# Mutating a nanobody against DNA polymerase III subunit chi

The target, DNA polymerase III subunit chi from Ectothiorhodospiraceae: MAQTPRIDFYVLTTVAAAARELFCCRLTEKAYRQGYRVFILTGDKALTQALDLQLWTFRAGSFVPHATLGQADDEPVVLGEQPPRLAVDLLINLAAHCPNHWQRLSRIAEIVTQQPESLELARERFRCYRNDGAQPTYHRLAPP

The starting nanobody, numbered sequentially along its chain: EVQLVESGGGLVQAGGSLRLSCVASGITSSMPWMAWYRQPPGNERDWVATILSDGADYADSVKGRFTVSRDNAKNTLYLQMNSLEPEDTATYYCWDFEEDIWGQGTLVTVSS

Predicted starting complex, target first:
Amino acid sequence: MAQTPRIDFYVLTTVAAAARELFCCRLTEKAYRQGYRVFILTGDKALTQALDLQLWTFRAGSFVPHATLGQADDEPVVLGEQPPRLAVDLLINLAAHCPNHWQRLSRIAEIVTQQPESLELARERFRCYRNDGAQPTYHRLAPP
Amino acid sequence: EVQLVESGGGLVQAGGSLRLSCVASGITSSMPWMAWYRQPPGNERDWVATILSDGADYADSVKGRFTVSRDNAKNTLYLQMNSLEPEDTATYYCWDFEEDIWGQGTLVTVSS
Repeated sequence: MAQTPRIDFYVLTTVAAAARELFCCRLTEKAYRQGYRVFILTGDKALTQALDLQLWTFRAGSFVPHATLGQADDEPVVLGEQPPRLAVDLLINLAAHCPNHWQRLSRIAEIVTQQPESLELARERFRCYRNDGAQPTYHRLAPP
Repeated sequence: EVQLVESGGGLVQAGGSLRLSCVASGITSSMPWMAWYRQPPGNERDWVATILSDGADYADSVKGRFTVSRDNAKNTLYLQMNSLEPEDTATYYCWDFEEDIWGQGTLVTVSS
């Protein structure tokens, strides 16, 4: 059987949608500093545009080289609405559903807030991973 | 099917302690995300504590007084409640994230 990806659900104690985006930026920066190639799957063009800007502005002194998919795809961080065709070390999933072909990935990060809709969609994604034999782990996070 | 049953509630004087249990049945895997909630008389259900794969989190009103833990061998979630106050009087419910199910609740009454 092929090795399943490492899947981490990061659970935030807030209902604020903005906390999910901020944590995404912080996780991306950490992964980038460790030499990871990161893809941020947004599923939504407006969210791609917002995160494209936020990666420059979320923390004073942050320098995370990034591009949206279809621009300079050789950047260490790429954002897009559809799953990448390129090999990546970490996919951060901000879309509603499991990424297509997620079994090919090495590591997936999921981010969950306490909003009811966020919980329901996360439940669906958790079940998607579990039904194909993955063993996701939940991690508690305090917001900054 | 997964079912949750709470127990351990009762009448206790202020300053006292209780340990609540939530026994899960029908479990096919670990219970990586469970929580305790409480509903004070005449009020909305409030979050109390959450246990995840790598730790626990607590509402500010109970930090330092309550501890959530679990025994995977017994499929049981615990809530140790110390230094109880009359404001802790409520029906306590356990909740499982994956199935989105609740127990029937156990009543805790704290007298002054």

All structures and outcomes here were computed, and none was checked by experiment.

## The CDR1 and CDR2 loops

The first design changed the binder's proline 32 to isoleucine, aspartate 54 to serine and alanine 56 to threonine. The starting nanobody had no reliable placement on the target, so their original contacts were unknown. For this variant, we'd expect weaker binding than the start's. It could not be placed either, which left no structural explanation.

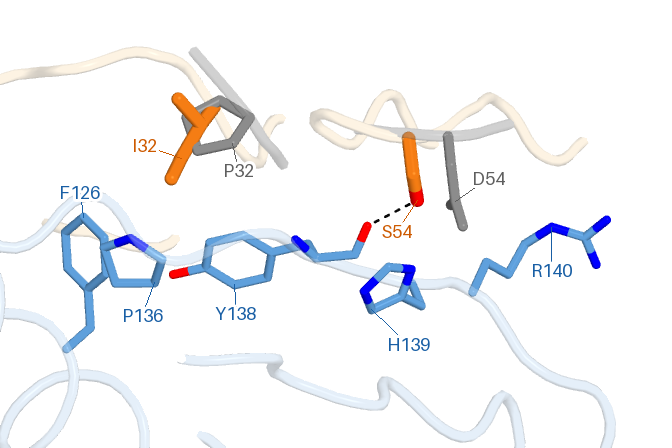
Aspartate 54 to serine and proline 32 to isoleucine near target Tyr138, His139 and Arg140, with old side chains gray, new ones orange and target residues blue. In every panel, a dashed line is a polar contact in that particular model; the discussion ignores those that don't recur across predictions.

Again from the unplaced start, the next design took tryptophan 33 to phenylalanine, serine 53 to threonine and aspartate 54 to glycine. Predicted binding improved, and a defined complex appeared. Phe33 rested against target Val11 and Tyr138, the Gly54 backbone hydrogen-bonded to target Arg140, and Thr53 made no consistent contact. The smaller ring may have fitted that hydrophobic patch better, though no mutation could be credited alone. This became the best design so far.

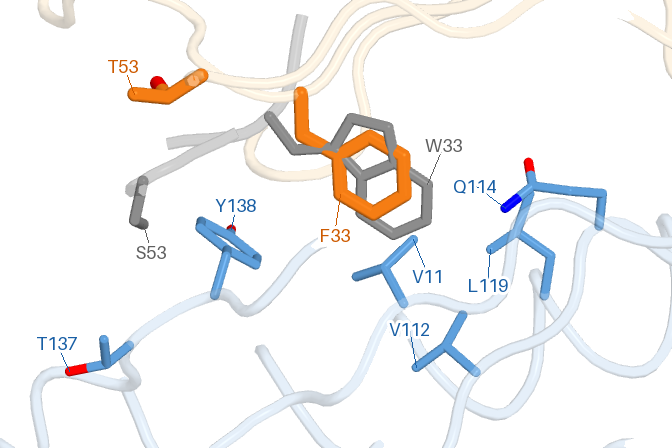
Tryptophan 33 to phenylalanine and serine 53 to threonine, with target Val11, Thr137 and Tyr138.

## Aromatic contacts and the CDR2 turn

Then came phenylalanine 33 to glycine, glycine 55 to tyrosine and tryptophan 95 to phenylalanine. Phe33 had covered target Val11 and Tyr138, Gly55 had grazed target Arg140, and Trp95 had leaned on target Leu119. Predicted binding after these mutations was sharply reduced, and the complex lost its definition. Removing one ring and shrinking another could have cost hydrophobic contact, while tyrosine might have crowded the turn.

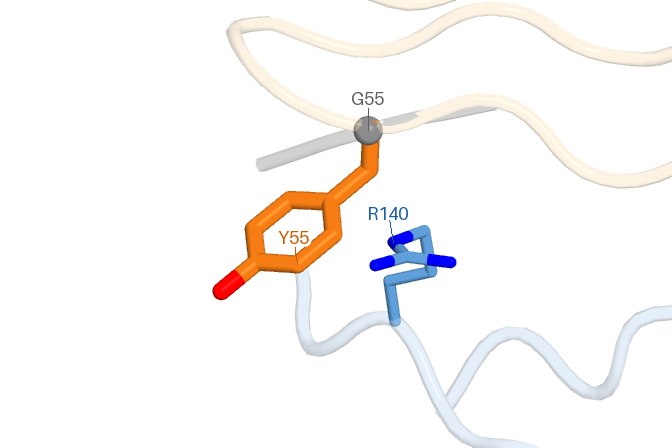
Glycine 55 to tyrosine beside target Arg140, with the variant laid onto the earlier design's pose.

The same positions, with the same original contacts, were changed differently: phenylalanine 33 to tyrosine, glycine 55 to tryptophan and tryptophan 95 to threonine. This combination greatly lowered predicted affinity and left no dependable binding mode. Keeping a ring at 33 was not enough, perhaps because threonine could not cover target Leu119 or because position 55 again carried bulk.

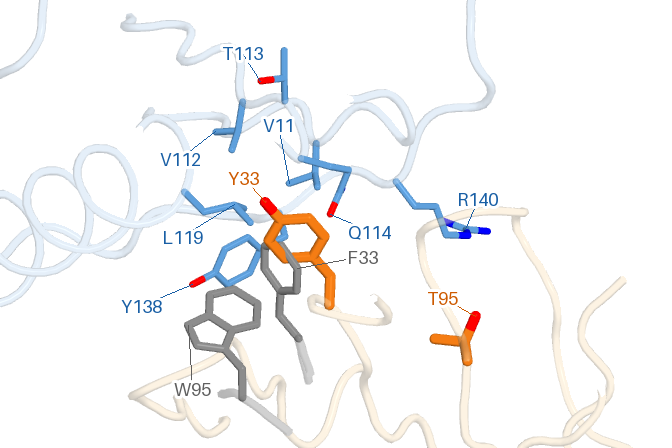
Phenylalanine 33 to tyrosine and tryptophan 95 to threonine, with target Val11, Leu119 and Tyr138.

In CDR3, phenylalanine 97 went to glutamine alone. Its ring had nestled among target Phe9, Leu119, Ala122, Arg123, Phe126 and Tyr138. We'd expect this variant to bind far more weakly than the best design so far. The nanobody no longer settled in one place, probably because a flexible, polar amide was a poor substitute for a ring in a largely hydrophobic pocket.

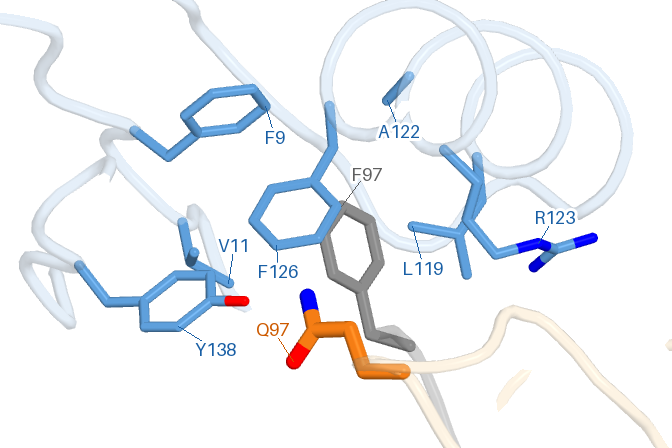
Phenylalanine 97 to glutamine among target Phe9, Leu119, Arg123, Phe126 and Tyr138, with the variant laid onto the earlier design's pose.

Glycine 55 to tyrosine was then tried by itself, at the spot that only brushed target Arg140. Modelled binding worsened greatly, with no trustworthy placement. Such a light contact could hardly explain the loss. More likely the turn needed glycine's backbone freedom or had no room for a ring, which might also account for both earlier designs with an aromatic here.

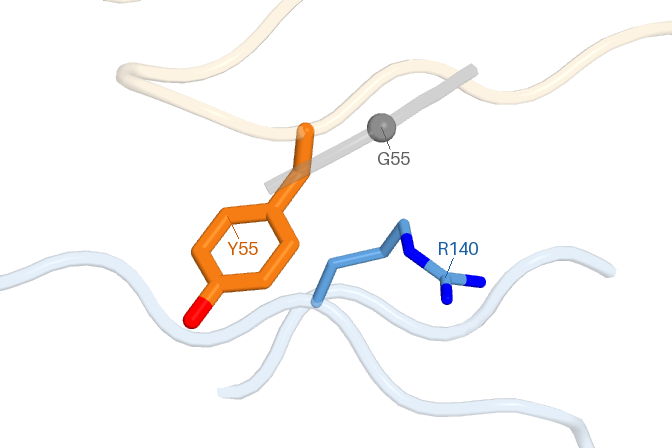
Glycine 55 to tyrosine next to target Arg140.

Another design combined proline 32 to glutamate, leucine 52 to phenylalanine and glycine 55 to arginine. Pro32 had touched target Tyr138, Leu52 had lain across target Val11, Tyr138 and Arg140, and Gly55 had skimmed that same arginine. Binding after these changes was predicted to be much reduced, and the placement became uncertain. Arg55 was a plausible culprit, bringing both bulk and a like charge toward target Arg140, but the other mutations were not tested separately.

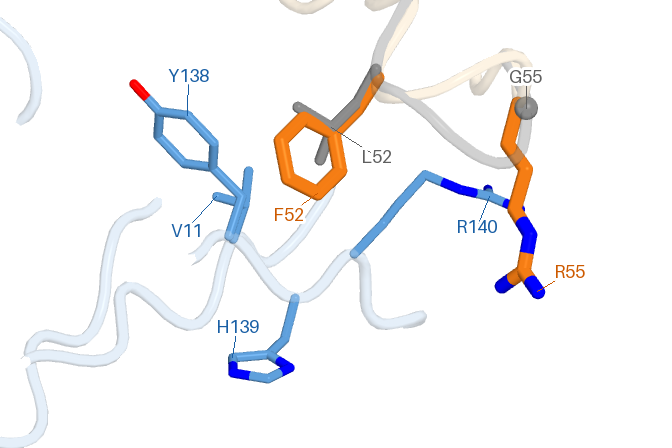
Leucine 52 to phenylalanine and glycine 55 to arginine near target Val11, Tyr138 and Arg140, with the variant laid onto the earlier design's pose.

Proline 32 to lysine was a single mutation at that CDR1 contact with target Tyr138. It raised predicted affinity. Lys32 still lay against the tyrosine, as lysine's long hydrocarbon stem allows. Elsewhere, the binder's Glu99 gained a backbone hydrogen bond to target Arg123, while Asp100 stopped packing against that residue. Releasing proline's constraint may have let the loops settle differently, though the contacts gave no clear explanation. Lys32 was carried forward in the best design so far.

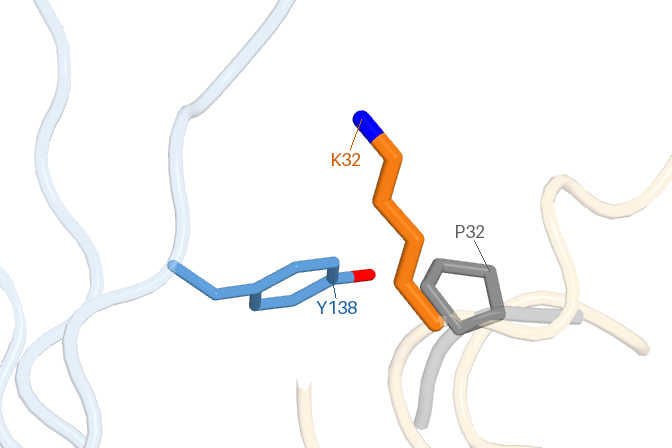
Proline 32 to lysine against target Tyr138.

## CDR3 at the target helix, with its CDR2 partners

Next were glycine 54 to asparagine, phenylalanine 97 to isoleucine and aspartate 100 to glutamate. The backbones of Gly54 and Phe97 had hydrogen-bonded to target Arg140 and Arg123 respectively, and the Phe97 ring had filled its pocket. Asp100 had formed salt bridges with target Arg123 and Arg127, close to the like-charged target Glu120. For this variant, we'd expect much weaker binding than the best design so far. No clear complex emerged. Isoleucine kept the hydrophobicity but perhaps lacked the ring's reach and flat shape, and either of the other mutations could have contributed.

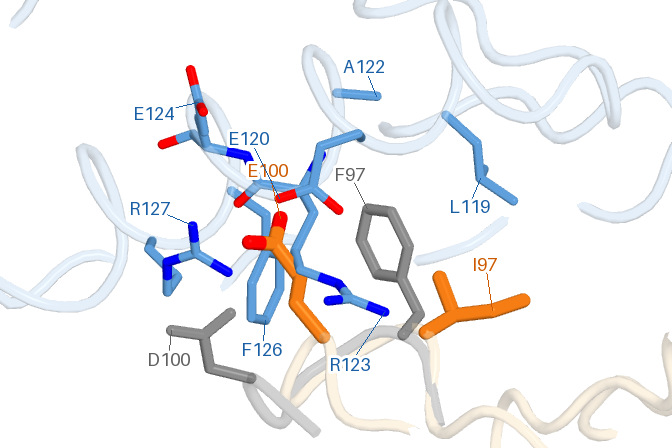
Phenylalanine 97 to isoleucine and aspartate 100 to glutamate near target Glu120, Arg123, Phe126 and Arg127, with the variant laid onto the earlier design's pose.

Glycine 55 to tryptophan was then joined by glutamate 98 to valine and glutamate 99 to phenylalanine. Gly55 had sat at the edge of target Arg140. Glu98 had pressed on target Phe126 and Tyr138, hydrogen-bonding to the tyrosine and, by its backbone, to target Arg130. Glu99 had made its backbone bond to target Arg123. Computed binding worsened markedly, and the model could not place the nanobody. Removing two acids beside an arginine-rich helix probably hurt, although the ring at 55 might have been enough.

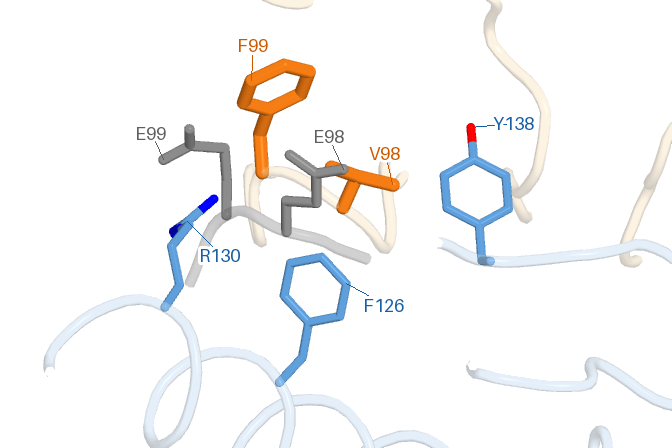
Glutamate 98 to valine and glutamate 99 to phenylalanine, with target Phe126, Arg130 and Tyr138.

The following design carried aspartate 57 to alanine, phenylalanine 97 to isoleucine and glutamate 99 to methionine. Asp57 had hydrogen-bonded to target Thr13 and formed a salt bridge with target Arg140. Phe97 had occupied the pocket, and both it and Glu99 had backbone bonds to target Arg123. Predicted binding fell steeply, with no settled orientation. The design gave up a charge pair, a ring and another acid together, so the loss could not be assigned to one of them.

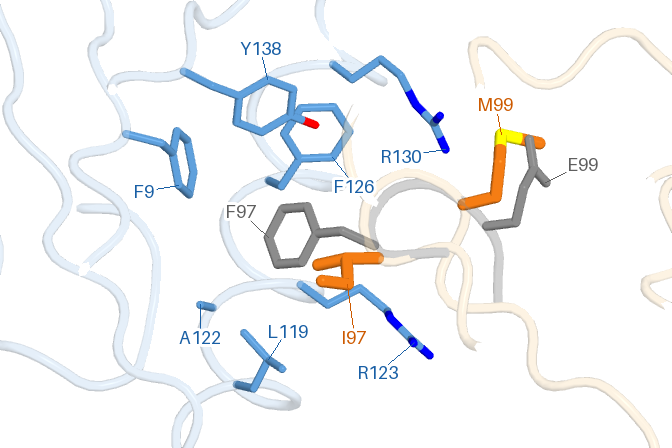
Phenylalanine 97 to isoleucine and glutamate 99 to methionine near target Arg123, Phe126 and Arg130, with the variant laid onto the earlier design's pose.

On the strand side, phenylalanine 33 went to aspartate, leucine 52 to isoleucine and alanine 56 to proline. Phe33 and Leu52 had shared target Val11 and Tyr138, while target Arg140 had touched Leu52 and hydrogen-bonded to the Ala56 backbone. These mutations lowered modelled affinity drastically and left the binding mode unresolved. Aspartate would have put a charge on a hydrophobic patch, and proline could have distorted the turn. Even isoleucine, which branches closer to the backbone than leucine, might have fitted differently.

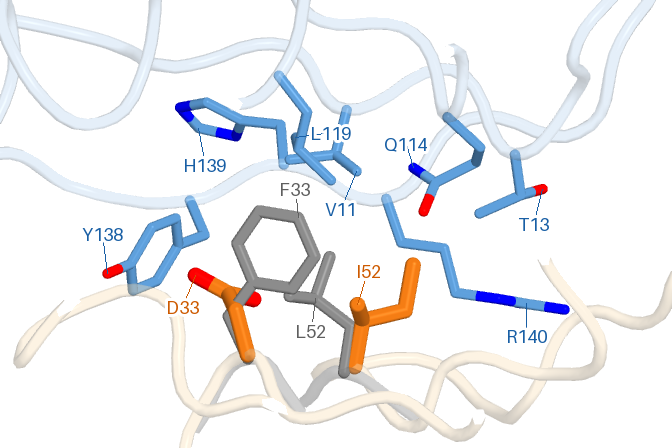
Leucine 52 to isoleucine and phenylalanine 33 to aspartate near target Val11, Tyr138 and Arg140, with the variant laid onto the earlier design's pose.

Leucine 52 to serine, phenylalanine 97 to glutamine and aspartate 100 to asparagine came next. The old residues had, respectively, covered the patch around target Val11, filled the pocket beside target Phe126, and paired with target Arg123 and Arg127. We'd expect binding far below that of the best design so far. There was no credible placement. Gln97 alone had already had that effect, so little could be learned about the other two positions.

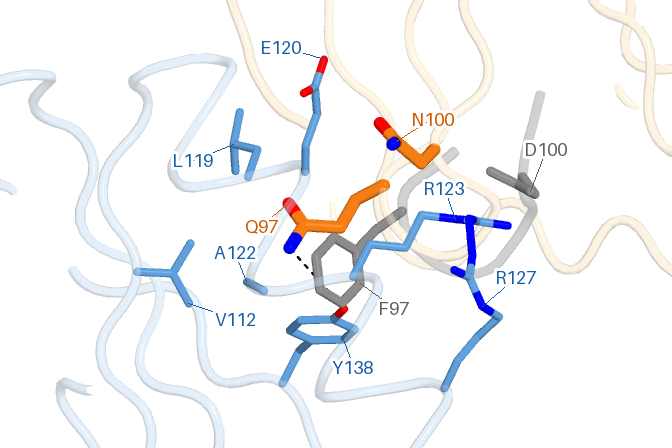
Phenylalanine 97 to glutamine and aspartate 100 to asparagine, with target Leu119, Arg123, Arg127 and Tyr138.

## The CDR1 rim and the target's strand edge

Threonine 28 to isoleucine changed a CDR1 residue that had no consistent contact with the target. Predicted binding worsened. Ile28 found no partner either. The binder's Glu99 lost its backbone bond to target Arg123 and Asp100 resumed packing there, reversing the shift seen with Lys32. Any effect was presumably indirect.

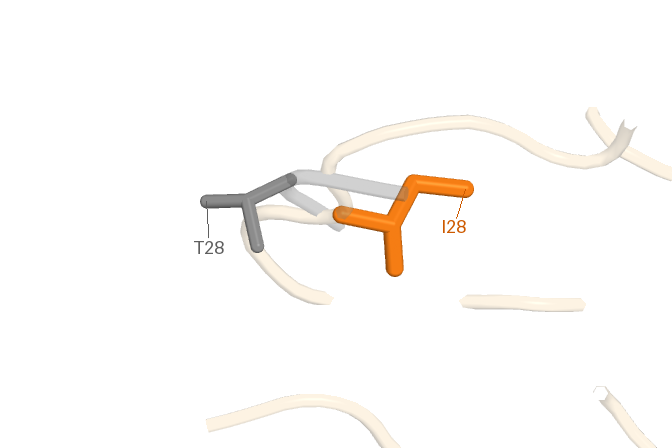
Threonine 28 to isoleucine, with no target residue close enough to be drawn.

Threonine 28 to isoleucine was also combined with glycine 54 to aspartate and alanine 56 to threonine. Thr28 had been clear of the target, while Gly54 and Ala56 had each made a backbone hydrogen bond to target Arg140. Predicted binding after these mutations was greatly improved. Asp54 packed against and hydrogen-bonded to target His139, and also bonded to the backbone of target Arg140. Thr56 kept the existing backbone bond, and Ile28 just reached target Arg130.

The binder's Thr53 now met target Thr137 and hydrogen-bonded to the backbone of target Tyr138, through both its side chain and its own backbone. Meanwhile, framework Tyr37 and Trp47 let go of target Gln114, and Trp47 of target Val15. Closer pairing of CDR2 with the target strand probably explained the gain, but no mutation was isolated as its cause. Context evidently mattered, since Ile28 alone had been unfavorable and Asp54 had been present in the unplaced start. All three were carried forward in the best design so far.

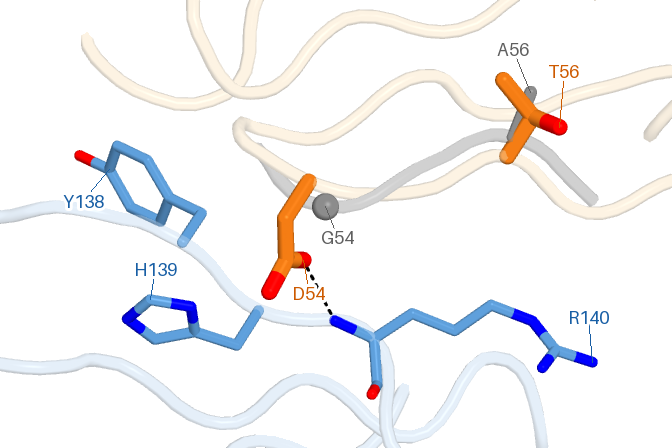
Glycine 54 to aspartate and alanine 56 to threonine beside target Tyr138, His139 and Arg140, with the old binder laid onto the new pose.

## Polar residues near target Tyr138 and Arg140

Glutamate 98 to methionine altered a binder residue that had rested on target Phe126 and Tyr138 and hydrogen-bonded to the latter. The mutation cut predicted affinity severely, and the complex was no longer well defined. Methionine had a similar length and could in principle pack on the rings, which suggested that the carboxylate mattered, for its hydrogen bond or its charge near the helix arginines.

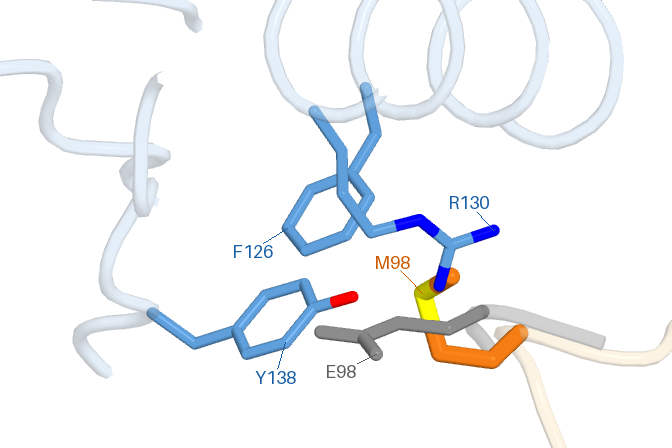
Glutamate 98 to methionine, with target Phe126, Arg130 and Tyr138.

Threonine 50 to aspartate changed a CDR2 residue that had lightly touched target Thr13. For this variant, we'd expect much weaker binding than the best design so far. Asp50 did form a salt bridge with target Arg140, and Leu52 gained contact with target His139. However, Thr56 lost its backbone bond to that arginine, Asp57 lost its hydrogen bond to target Thr13, and Trp47 no longer touched Thr13. The new charge pair seemed to have disrupted a more valuable network.

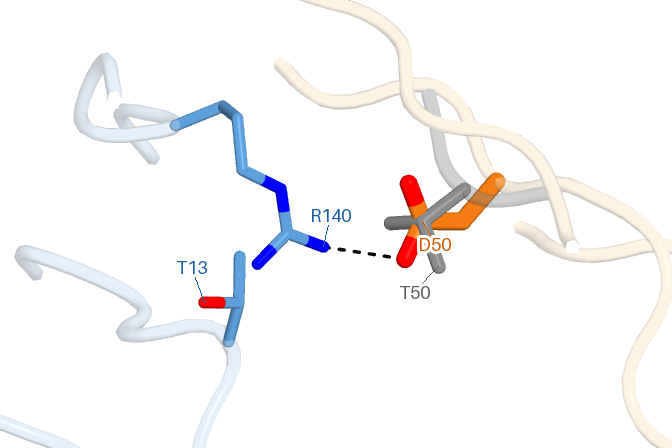
Threonine 50 to aspartate, with target Thr13 and Arg140.

## The whole interface

The best design overall kept Ile28, Lys32, Phe33, Thr53 and Thr56, with position 54 back at its original aspartate. It had a confidently modelled interface and was predicted to bind far better than the start.

Its sequence: EVQLVESGGGLVQAGGSLRLSCVASGIISSMKFMAWYRQPPGNERDWVATILTDGTDYADSVKGRFTVSRDNAKNTLYLQMNSLEPEDTATYYCWDFEEDIWGQGTLVTVSS

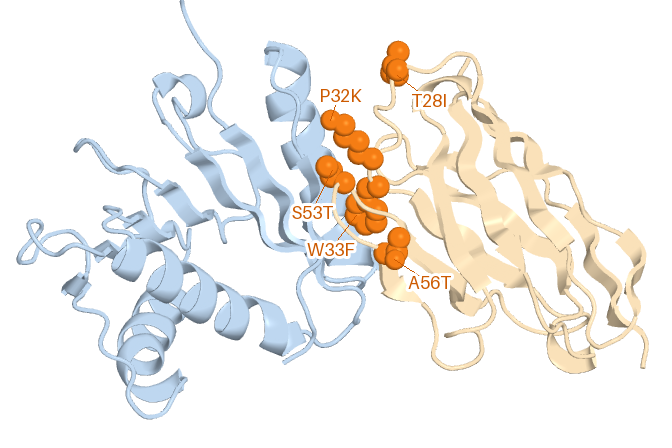
The whole final complex, with the target pale blue, the binder pale orange and side chains that differ from the start as orange spheres.

The predictions favored a hydrophobic core around target Tyr138. The binder's Phe33 and Leu52 covered that residue and target Val11, with Lys32 alongside, while Trp95 met target Leu119. Phe97, whose ring sat between Tyr138 and the target helix, had the most direct support among these core residues, since replacing it alone with glutamine was very costly.

Around that core, the predictions favored precisely placed polar groups. In CDR2, Thr53, Asp54 and Thr56 hydrogen-bonded along target residues 138 to 140, and Asp57 linked target Thr13 and Arg140, with framework Trp47 also on Thr13. In CDR3, they favored acids: Glu98 bonded to target Tyr138, Glu99 paired with target Arg130, and Asp100 paired with target Arg123.

They disfavored bulk in place of the binder's Gly55, a polar substitute for Phe97, a hydrophobic substitute for Glu98, and an extra acid at position 50, even though that acid made a salt bridge of its own.